# Antibody Fv mutants against a Pseudomonas DUF2188 protein

A loop tyrosine, with a lysine next to it, marked the site where an antibody Fv met its target, a DUF2188 domain-containing protein from Pseudomonas. All structures here were modeled, so every effect on binding is a prediction and none a measurement.

Target sequence: MDDYHLSPTYKGWGLKKEGAERTSKRAATKHELVSSLSDFFDGKTASVKIQKADATIEGERTYSRSADANRLRR

Starting Fv: VH: QVQLVQSGAEVKKPGASVKLSCKASGFTGRESFISWVRQAPGQGLEWMGEINLNIRKANYAQKFQGRVTITADTSTSTAYMELSSLRSEDTAVYYCARSLLLIDDSSGNWYFSQADSWGQGTLVTVSS VL: DIQMTQSPSSLSASVGDKVTITCHASQGDDNSLAWYQQKPGKAPKPLIYAASKLQSGVPSRFSGGGSGADYTLTISSLQPEDFATYYCQQDSDEGSTFGQGTKVEIK

A model of the two together, with the target as the first chain:
């Protein structure tokens, strides 16, 4: 399972894989970036630590491949 | 269209500082950035740093950290770059360039346009 | 900082040749890679953004490809006006880096 950080940057907001220097995804606002994560992680398993504007941790979101498959079964 | 007009050539002595300006015209309400890129004679392009014009937050290449300061005055649509403790190897043409943070309508993904508009360049000569 | 390595450093080619220039990033991700053309005494001219998207007004003989850490600029049929130096540039939330450049000489 990949671990990611969603944090404020000088360019807006960025999603970055733990230990990486390059950005995986970016957006102008936190809301827009968070809203894009389900599509970005489609078919993947990942954990995202989400920061506040002051860079403190707000929370963590988990994305799972099996959640989408379970919806289709029902 | 955005046009970037830079201040004129400078001649400096080692140890001095230089402050260059870059006036952007035709600005829109988009997420806008000004970067500074230099090119020493016969050398390649070297990224120095960039400022987000909306929040006035700058980021610098590690090589220039502590010597470069990038600022902006949004009321005049002008960015500035100050380089201190000049050496002869700082002799270069200094460019400013505009970038935007945009959304690709077809994919819904954000992308950075990178330096899509460039100023004319400003020669800074540091003579010993 | 991310390191950008261009290959080759220079090349000579004839009008009509297919030319490919490569750029390798020390870390790969989000396809924030641009290509620029620079002629002596001029500011760089943007060619490609987002790895593969053609800037407005750029001839269709130019194309960009690749993803992750490895990217290419291709000129499908070299023209006399394509004599120039070409640079790649990566971008990240921690800043940006240019490759060292590739000089293309018309033979």
């Amino acid at each position: 399972m990949d671990d990611y950080h969603l944090s404020p940057t000088y360019k807006g907001w960025g999603l970055k894989k733990e230990g990486a220097e390059r950005t995986s995804k970016r957006a102008a606002t936190k809301h827009e970036l968070v809203s894009s994560l389900s599509d970005f992680f489609d078919g993947k398993t990942a954990s995202v630590k989400i920061q506040k504007a002051d860079a403190t941790i707000e929370g963590e979101r988990t994305y799972s491949r099996s959640a989408d498959a379970n919806r289709l079964r029902r | 269209q955005v046009q970037l007009v830079q201040s004129g050539a400078e001649v400096k002595k080692p140890g001095a500082s230089v402050k260059l300006s870059c006036k952007a015209s035709g600005f829109t309400g988009r997420e806008s950035f000004i970067s500074w890129v230099r090119q020493a004679p016969g050398q390649g392009l070297e990224w120095m740093g960039e400022i987000n014009l909306n929040i006035r937050k700058a980021n610098y290449a590690q090589k220039f950290q502590g010597r470069v300061t990038i600022t902006a005055d949004t009321s005049t649509s002008t960015a500035y770059m100050e380089l201190s403790s000049l050496r002869s190897e700082d002799t270069a043409v200094y460019y400013c360039a505009r970038s935007l943070l945009l959304i690709d309508d077809s994919s819904g993904n954000w992308y950075f346009s990178q330096a899509d508009s460039w100023g004319q360049g400003t020669l800074v000569t540091v003579s010993s | 900082d991310i390191q950008m390595t261009q290959s080759p450093s220079s090349l000579s080619a004839s009008v009509g040749d297919k030319v490919t220039i490569t750029c390798h990033a020390s870390q790969g991700d989000d396809n924030s890679l641009a290509w620029y053309q620079q002629k002596p005494g001029k500011a760089p001219k943007p060619l490609i953004y987002a790895a593969s998207k053609l800037q407005s007004g750029v001839p269709s003989r130019f194309s960009g490809g690749g993803s992750g850490a490895d990217y290419t600029l291709t000129i499908s049929s070299l023209q006399p006006e394509d004599f120039a130096t070409y640079y790649c540039q990566q971008d990240s939330d921690e800043g940006s880096t240019f490759g060292q450049g590739t000089k293309v000489e018309i033979k």

Numbering runs sequentially along each chain and follows no antibody scheme. Binder residues are marked VH or VL, and unmarked residues belong to the target.

In the starting model, VH Phe33 and CDR-H2 surrounded Tyr10, while VH Trp110 of CDR-H3 lay across Arg26, Ala27, Ala28 and Glu32. Acidic VL residues formed salt bridges with Lys11, Lys16, Arg22 and Arg26. Each mutant was built on the best design so far, called the working design, and compared with it.

## VL D30N

As a result of VL D30N, predicted affinity decreased. VL Asp30, in CDR-L1, had formed salt bridges with Arg22 and Arg26 and rested against Thr23 and Ser24. The mutant could not be placed reliably on the target, so its contacts were unknown. Asparagine keeps roughly the shape of aspartate without the charge, which suggests that the charge mattered beside these arginines.

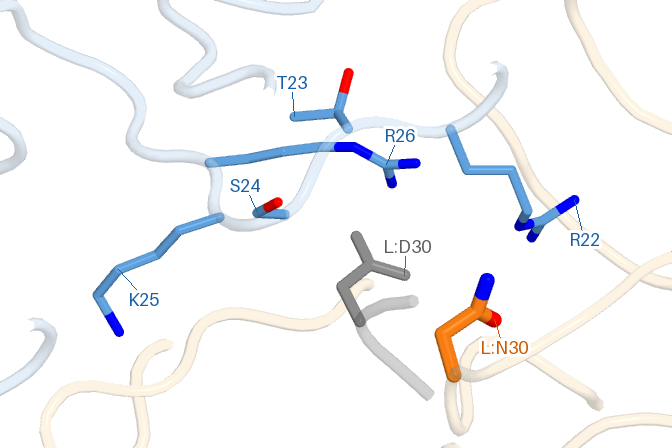
VL D30N near target Arg22, Thr23, Ser24 and Arg26, with the old side chain in gray, the new one in orange and target residues in blue. Here and below, any dashes link polar atoms that lie close in one sampled model; the discussion ignores those that don't recur across predictions.

## VH I103Q + VL D29I + VL S32E

The VH I103Q + VL D29I + VL S32E mutant seemed, in the models, to bind less strongly than the working design. VL Asp29 had lain against Arg22 and hydrogen-bonded to Ser24, a bond that an isoleucine side chain cannot make. VL Ser32 had only grazed Arg22 and Arg26, and VH Ile103 in CDR-H3 had no consistent partner. No dependable binding mode emerged, and the three effects could not be separated.

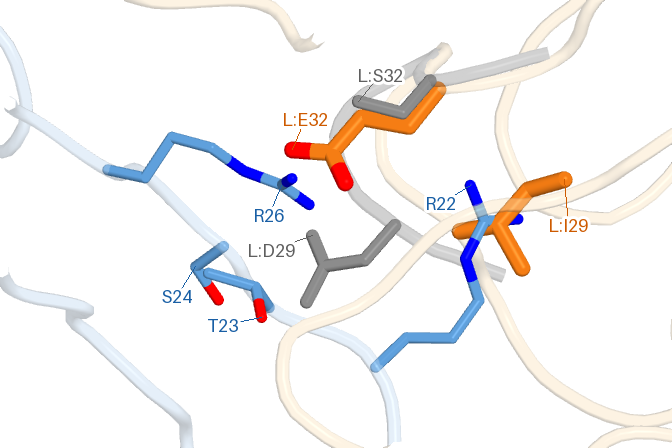
VL D29I + VL S32E laid onto the earlier design's pose, near target Arg22, Thr23, Ser24 and Arg26.

## VL D91K

Our calculations indicated that VL D91K disfavored complex formation. VL Asp91, in CDR-L3, had paired with both Lys11 and Arg26. The mutant's position on the target was uncertain, but a lysine between two positive side chains would probably replace attraction with repulsion. The starting Fv remained the working design.

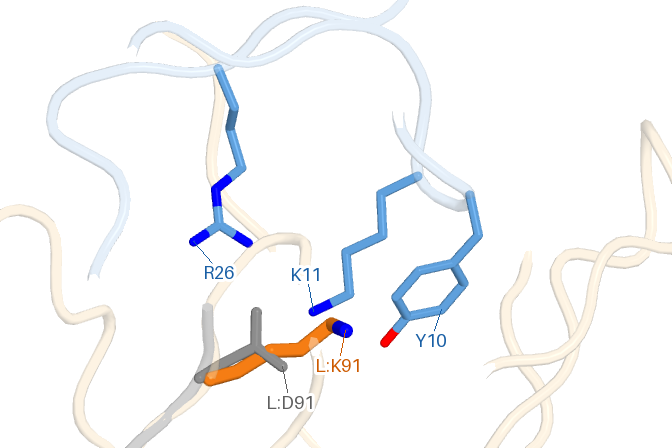
VL D91K laid onto the earlier design's pose, near target Tyr10, Lys11 and Arg26.

## VH N52S + VH I103Q + VH Q114A

With VH N52S + VH I103Q + VH Q114A, the predicted affinity for the target increased. VH Asn52 in CDR-H2 had hydrogen-bonded to the Tyr10 backbone, whereas the shorter serine hardly reached that residue. VH positions 103 and 114 had no lasting target contact before or after.

The interface also shifted elsewhere. VH Ile55 moved from Tyr10 to Lys11, the VH Trp110 backbone gained a hydrogen bond to Arg26, and VH Phe112 came to rest against Arg26. VH Phe33 lost its contact with Tyr10, and VL Asp91 its salt bridge to Arg26. A better seating of CDR-H3 may have outweighed those losses, though no single mutation could be credited. All three were carried forward.

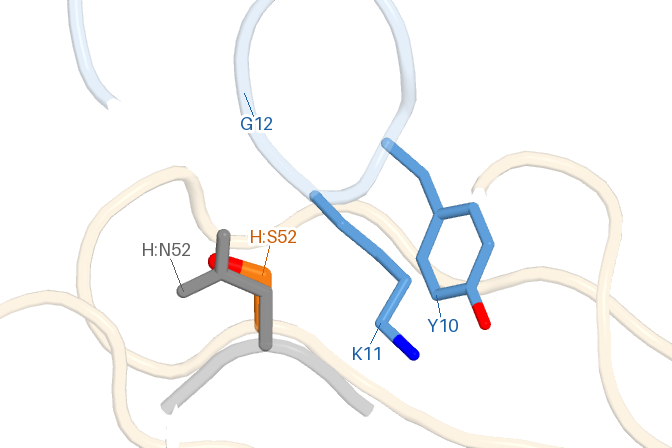
VH N52S beside target Tyr10, Lys11 and Gly12.

## VH I55Q + VH K57W + VH F112Q

With VH I55Q + VH K57W + VH F112Q, the binder was predicted to hold the target much less firmly. VH Ile55 had packed against Lys11, VH Lys57 against Tyr10, and VH Phe112 against Lys11 and Arg26. The models did not settle on a pose. Lysine and arginine have long hydrocarbon stems that suit nonpolar neighbors, so the two glutamines may have given up useful packing, while the tryptophan may have crowded Tyr10.

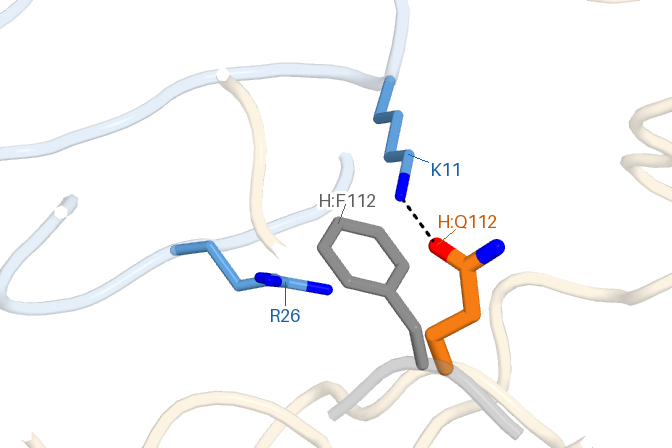
VH F112Q beside target Lys11 and Arg26.

## VL D29I

The computed verdict on VL D29I alone was sharply reduced binding. In the working design, VL Asp29 now only brushed Arg22 and Thr23, and the mutant had no trustworthy pose. Such light contact did not explain so large a loss. The aspartate may have supported the shape of CDR-L1 or its overall attraction to this basic patch.

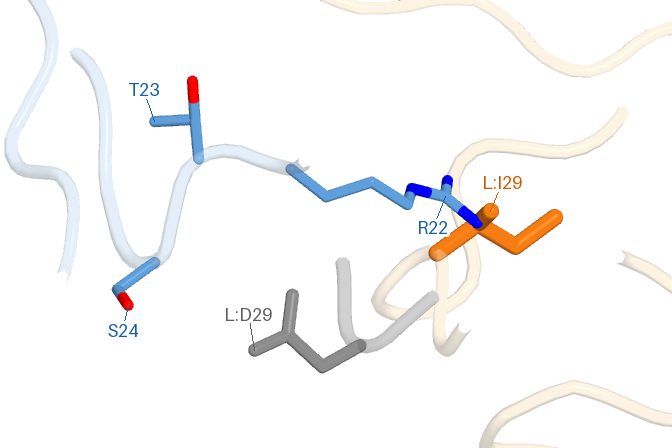
VL D29I laid onto the earlier design's pose, near target Arg22, Thr23 and Ser24.

## VH E31F

As a result of VH E31F, predicted affinity increased. This CDR-H1 position touched Ala28 both before and after, and no other contact changed. Alanine offers a methyl group and no charge, so a phenylalanine ring plausibly suited it better than a carboxylate that prefers water. The mutant became the working design.

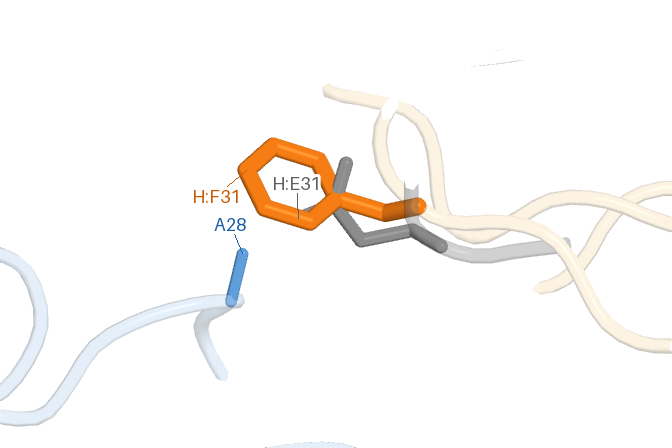
VH E31F beside target Ala28.

## VH I55L + VH Y111F + VL D91V

The VH I55L + VH Y111F + VL D91V mutant appeared, in the models, to bind more strongly than the working design. VH Leu55 kept the packing on Lys11, and VH Phe111 skimmed Arg26 as the tyrosine had. VL Val91 gave up the salt bridge to Lys11 and only just reached it, while VL Asp93 lost contact with Thr9.

These contacts offered no clear reason for the gain. They did suggest that VL position 91 could do without a negative charge in this setting, although lysine had been unfavorable there. All three mutations were kept.

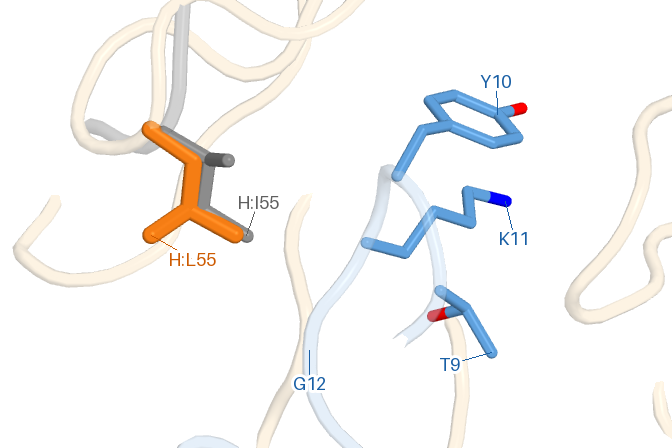
VH I55L beside target Thr9, Tyr10, Lys11 and Gly12.

## VH S52N + VH L55I + VH Q103I

Our calculations indicated that VH S52N + VH L55I + VH Q103I, which restored three starting residues, strongly disfavored complex formation. VH Asn52 regained its hydrogen bond to the Tyr10 backbone, but VH Ile55 did not keep the leucine's contact with Lys11. VH Gln103 had by now acquired a hydrogen bond to Glu32 on the target's helix, which isoleucine could not make.

The bonds from VH Glu50 to Tyr10 and from the VH Trp110 backbone to Arg26 also disappeared, as did the contact of VL Gln27 with Glu21. VL Asp93 returned to Thr9. The recovered contacts apparently could not offset losses spread across the site.

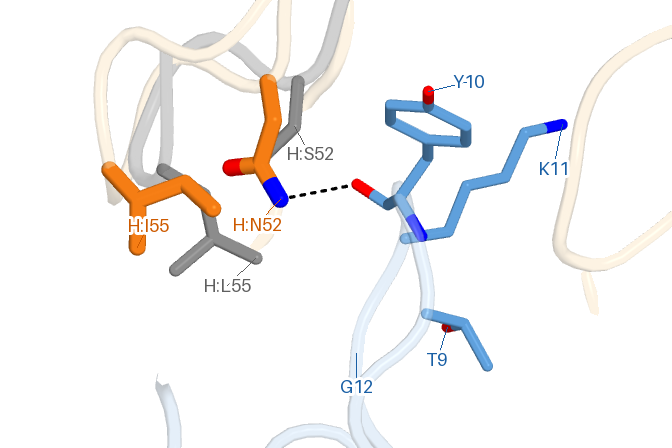
VH L55I + VH S52N beside target Thr9, Tyr10, Lys11 and Gly12.

## VH S52K + VH N59D + VL D30S

For the VH S52K + VH N59D + VL D30S mutant, predicted affinity decreased steeply. VH Ser52 had sat at the edge of Tyr10, VH Asn59 had packed against it, and VL Asp30 had paired with Arg26. No reliable complex was obtained. Removal of that salt bridge was a plausible cause, in line with VL D30N, but the two new charges near Tyr10 could also have contributed.

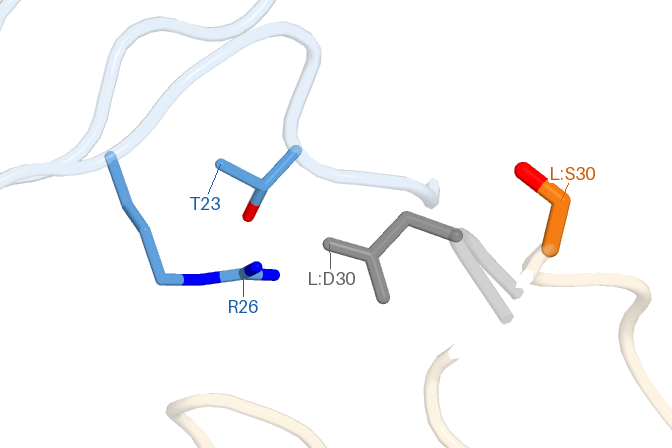
VL D30S laid onto the earlier design's pose, near target Thr23 and Arg26.

## VH L55D + VH L101I + VL G28S

With VH L55D + VH L101I + VL G28S, the modeled binder held the target far less firmly. VH Asp55 lost the packing on Lys11 and formed no salt bridge in its place, only grazing Tyr10. In CDR-H3, VH Ile101 touched Arg26 and Ala27 as well as the leucine's partner, Ala28. VL Ser28 made a backbone hydrogen bond to Arg22, which the glycine had scarcely reached, and VL Asp93 again met Thr9.

Against these additions, hydrogen bonds were lost from VH Gln103 to Glu32, from the VH Trp110 backbone to Arg26, and from the VL Ser92 backbone to Lys11. The new contacts seemed a poor exchange for them.

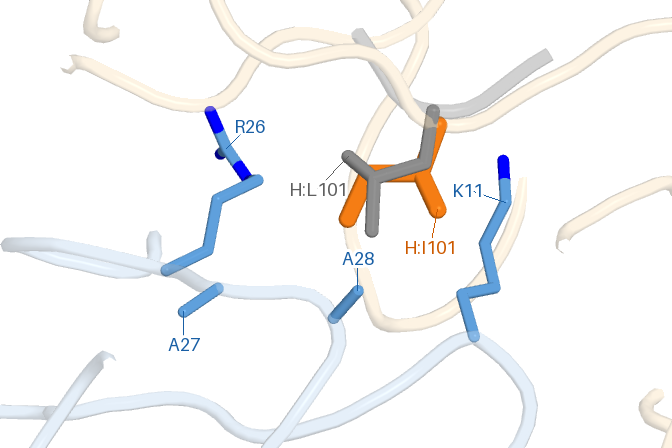
VH L101I beside target Lys11, Arg26, Ala27 and Ala28.

## VH L101I

The computed verdict on VH L101I alone was greatly reduced binding. The isoleucine retained Ala28 and added Arg26, yet the VH Gln103 bond to Glu32 and the VH Trp110 backbone bond to Arg26 were again lost. Isoleucine branches closer to the backbone than leucine and may have displaced CDR-H3 enough to break them. This one mutation could therefore account for much of the previous mutant's loss.

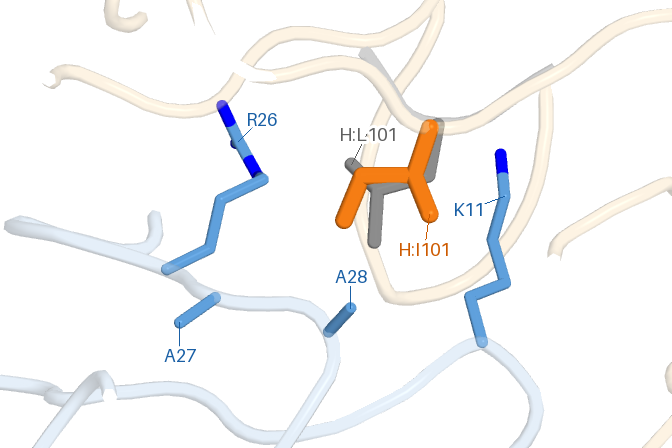
VH L101I as a single mutation, beside target Lys11, Arg26, Ala27 and Ala28.

## VH S52E + VH K57W + VL D30Y

As a result of VH S52E + VH K57W + VL D30Y, predicted affinity fell sharply. The Fv adopted a different pose, in which both CDR-H2 positions left Tyr10: VH Glu52 lightly touched Gln51, and VH Trp57 lay against His5. VL Tyr30 packed on Arg26 but could not replace the salt bridge. Larger side chains near Tyr10, the lost charge, or both may have undermined the original arrangement.

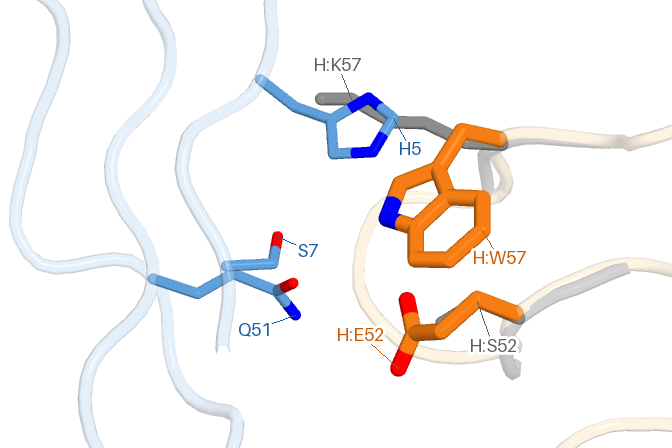
VH K57W + VH S52E near target His5, Ser7 and Gln51, with the old binder laid onto the new pose.

## VH E50G + VH L55I + VH N59P

The VH E50G + VH L55I + VH N59P mutant seemed, in the models, to bind much less strongly than the working design. VH Glu50 had packed against and hydrogen-bonded to Tyr10 while forming a salt bridge with Lys11, and glycine has no side chain for any of these roles. VH Leu55 had lain against Lys11 and VH Asn59 against Tyr10. Proline may also have distorted CDR-H2, but without a convincing pose the causes stayed unresolved.

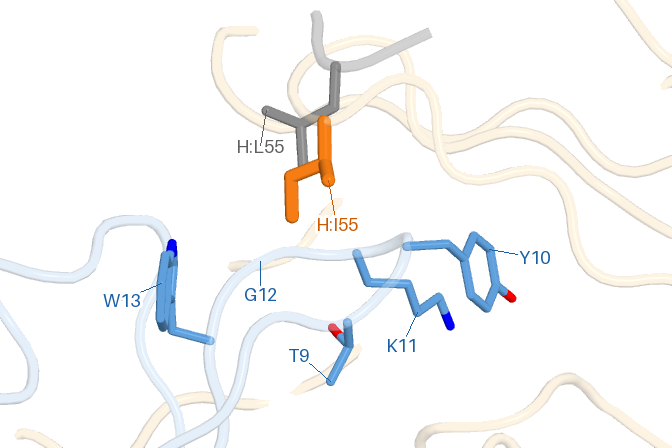
VH L55I laid onto the earlier design's pose, near target Thr9, Tyr10, Lys11 and Trp13.

## VH F33D + VH F112Y + VL G95S

Our calculations indicated that VH F33D + VH F112Y + VL G95S heavily disfavored complex formation. Both phenylalanines had packed on Lys11, with VH Phe112 also meeting Arg26, and VL Gly95 had been just within reach of Tyr10. The mutant's placement was unreliable. An aspartate might pair with lysine, but it would remove a ring from around the lysine's stem, and the two added hydroxyls may have lacked room.

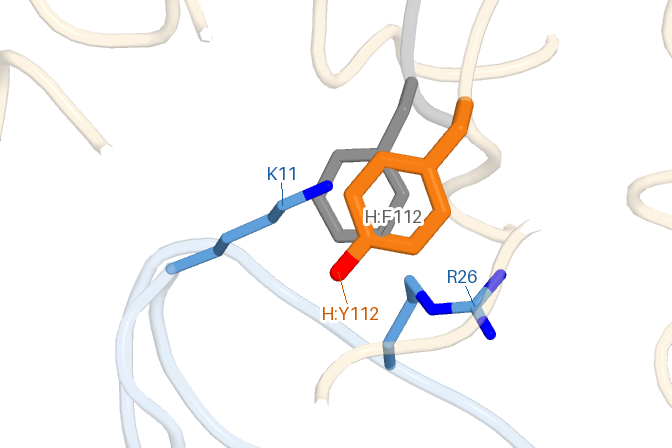
VH F112Y beside target Lys11 and Arg26.

## VH F31Y + VH F33E + VL D93Q

For the VH F31Y + VH F33E + VL D93Q mutant, predicted affinity dropped greatly. VH Phe31 had covered Ala28, and VH Phe33 had packed on Lys11. VL Asp93 in CDR-L3 had touched both Thr23 and Arg26, with a hydrogen bond to the first and a salt bridge to the second. The models gave no dependable arrangement. Making two nonpolar contacts more polar while removing a charge beside Arg26 was probably costly, though each mutation's share was unknown.

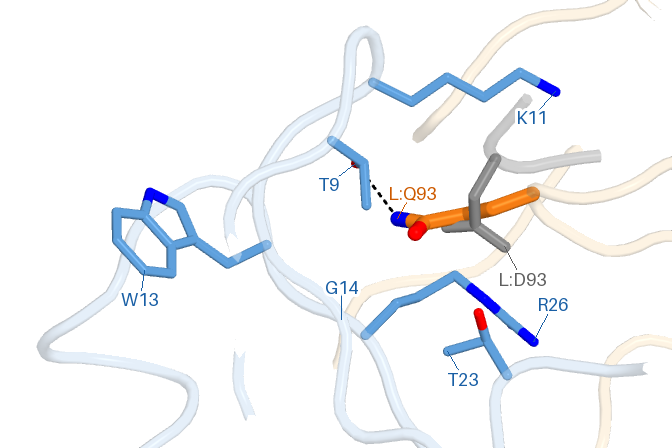
VL D93Q near target Thr9, Lys11, Thr23 and Arg26.

## Final design

The best design overall was the one reached with VH I55L + VH Y111F + VL D91V, which also carried VH E31F + VH N52S + VH I103Q + VH Q114A. It was predicted to bind far better than the starting Fv, with moderate confidence in the modeled interface.

Final Fv: VH: QVQLVQSGAEVKKPGASVKLSCKASGFTGRFSFISWVRQAPGQGLEWMGEISLNLRKANYAQKFQGRVTITADTSTSTAYMELSSLRSEDTAVYYCARSLLLQDDSSGNWFFSAADSWGQGTLVTVSS VL: DIQMTQSPSSLSASVGDKVTITCHASQGDDNSLAWYQQKPGKAPKPLIYAASKLQSGVPSRFSGGGSGADYTLTISSLQPEDFATYYCQQVSDEGSTFGQGTKVEIK

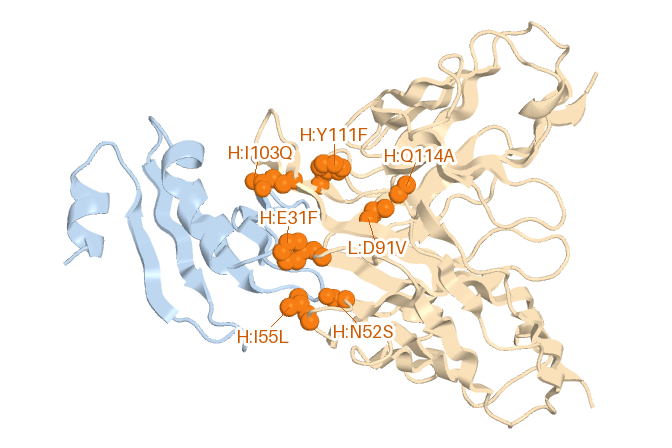
The whole final complex, with the target in pale blue, the binder in pale orange and side chains that differ from the start as orange spheres.

## What the predictions favor at this site

The models favored a mix of charge pairing and nonpolar packing around Lys11 and Arg26. VH Glu50 paired with Lys11 and hydrogen-bonded to Tyr10, while VH Phe33, VH Leu55 and VH Phe112 packed on the lysine. VH Lys57 and VH Asn59 flanked the tyrosine, with a small serine at VH position 52. VL Asp30 and VL Asp93 supplied negative charge to Arg26, and VL Glu94 to Lys16.

Around Ala28, the predictions favored nonpolar side chains of the right shape: VH Phe31, VH Leu101 and VH Trp110. The hydrogen bonds from the VH Trp110 backbone to Arg26 and from VH Gln103 to Glu32 appeared worth preserving, since both vanished in several mutants predicted to be weaker.

The clearest mutations to avoid, each unfavorable on its own in the calculations, were VL D30N, VL D29I, VL D91K and VH L101I. Evidence from combined mutations also argued, less directly, against bulky additions beside Tyr10 and against polar or acidic replacements for the nonpolar residues around Lys11.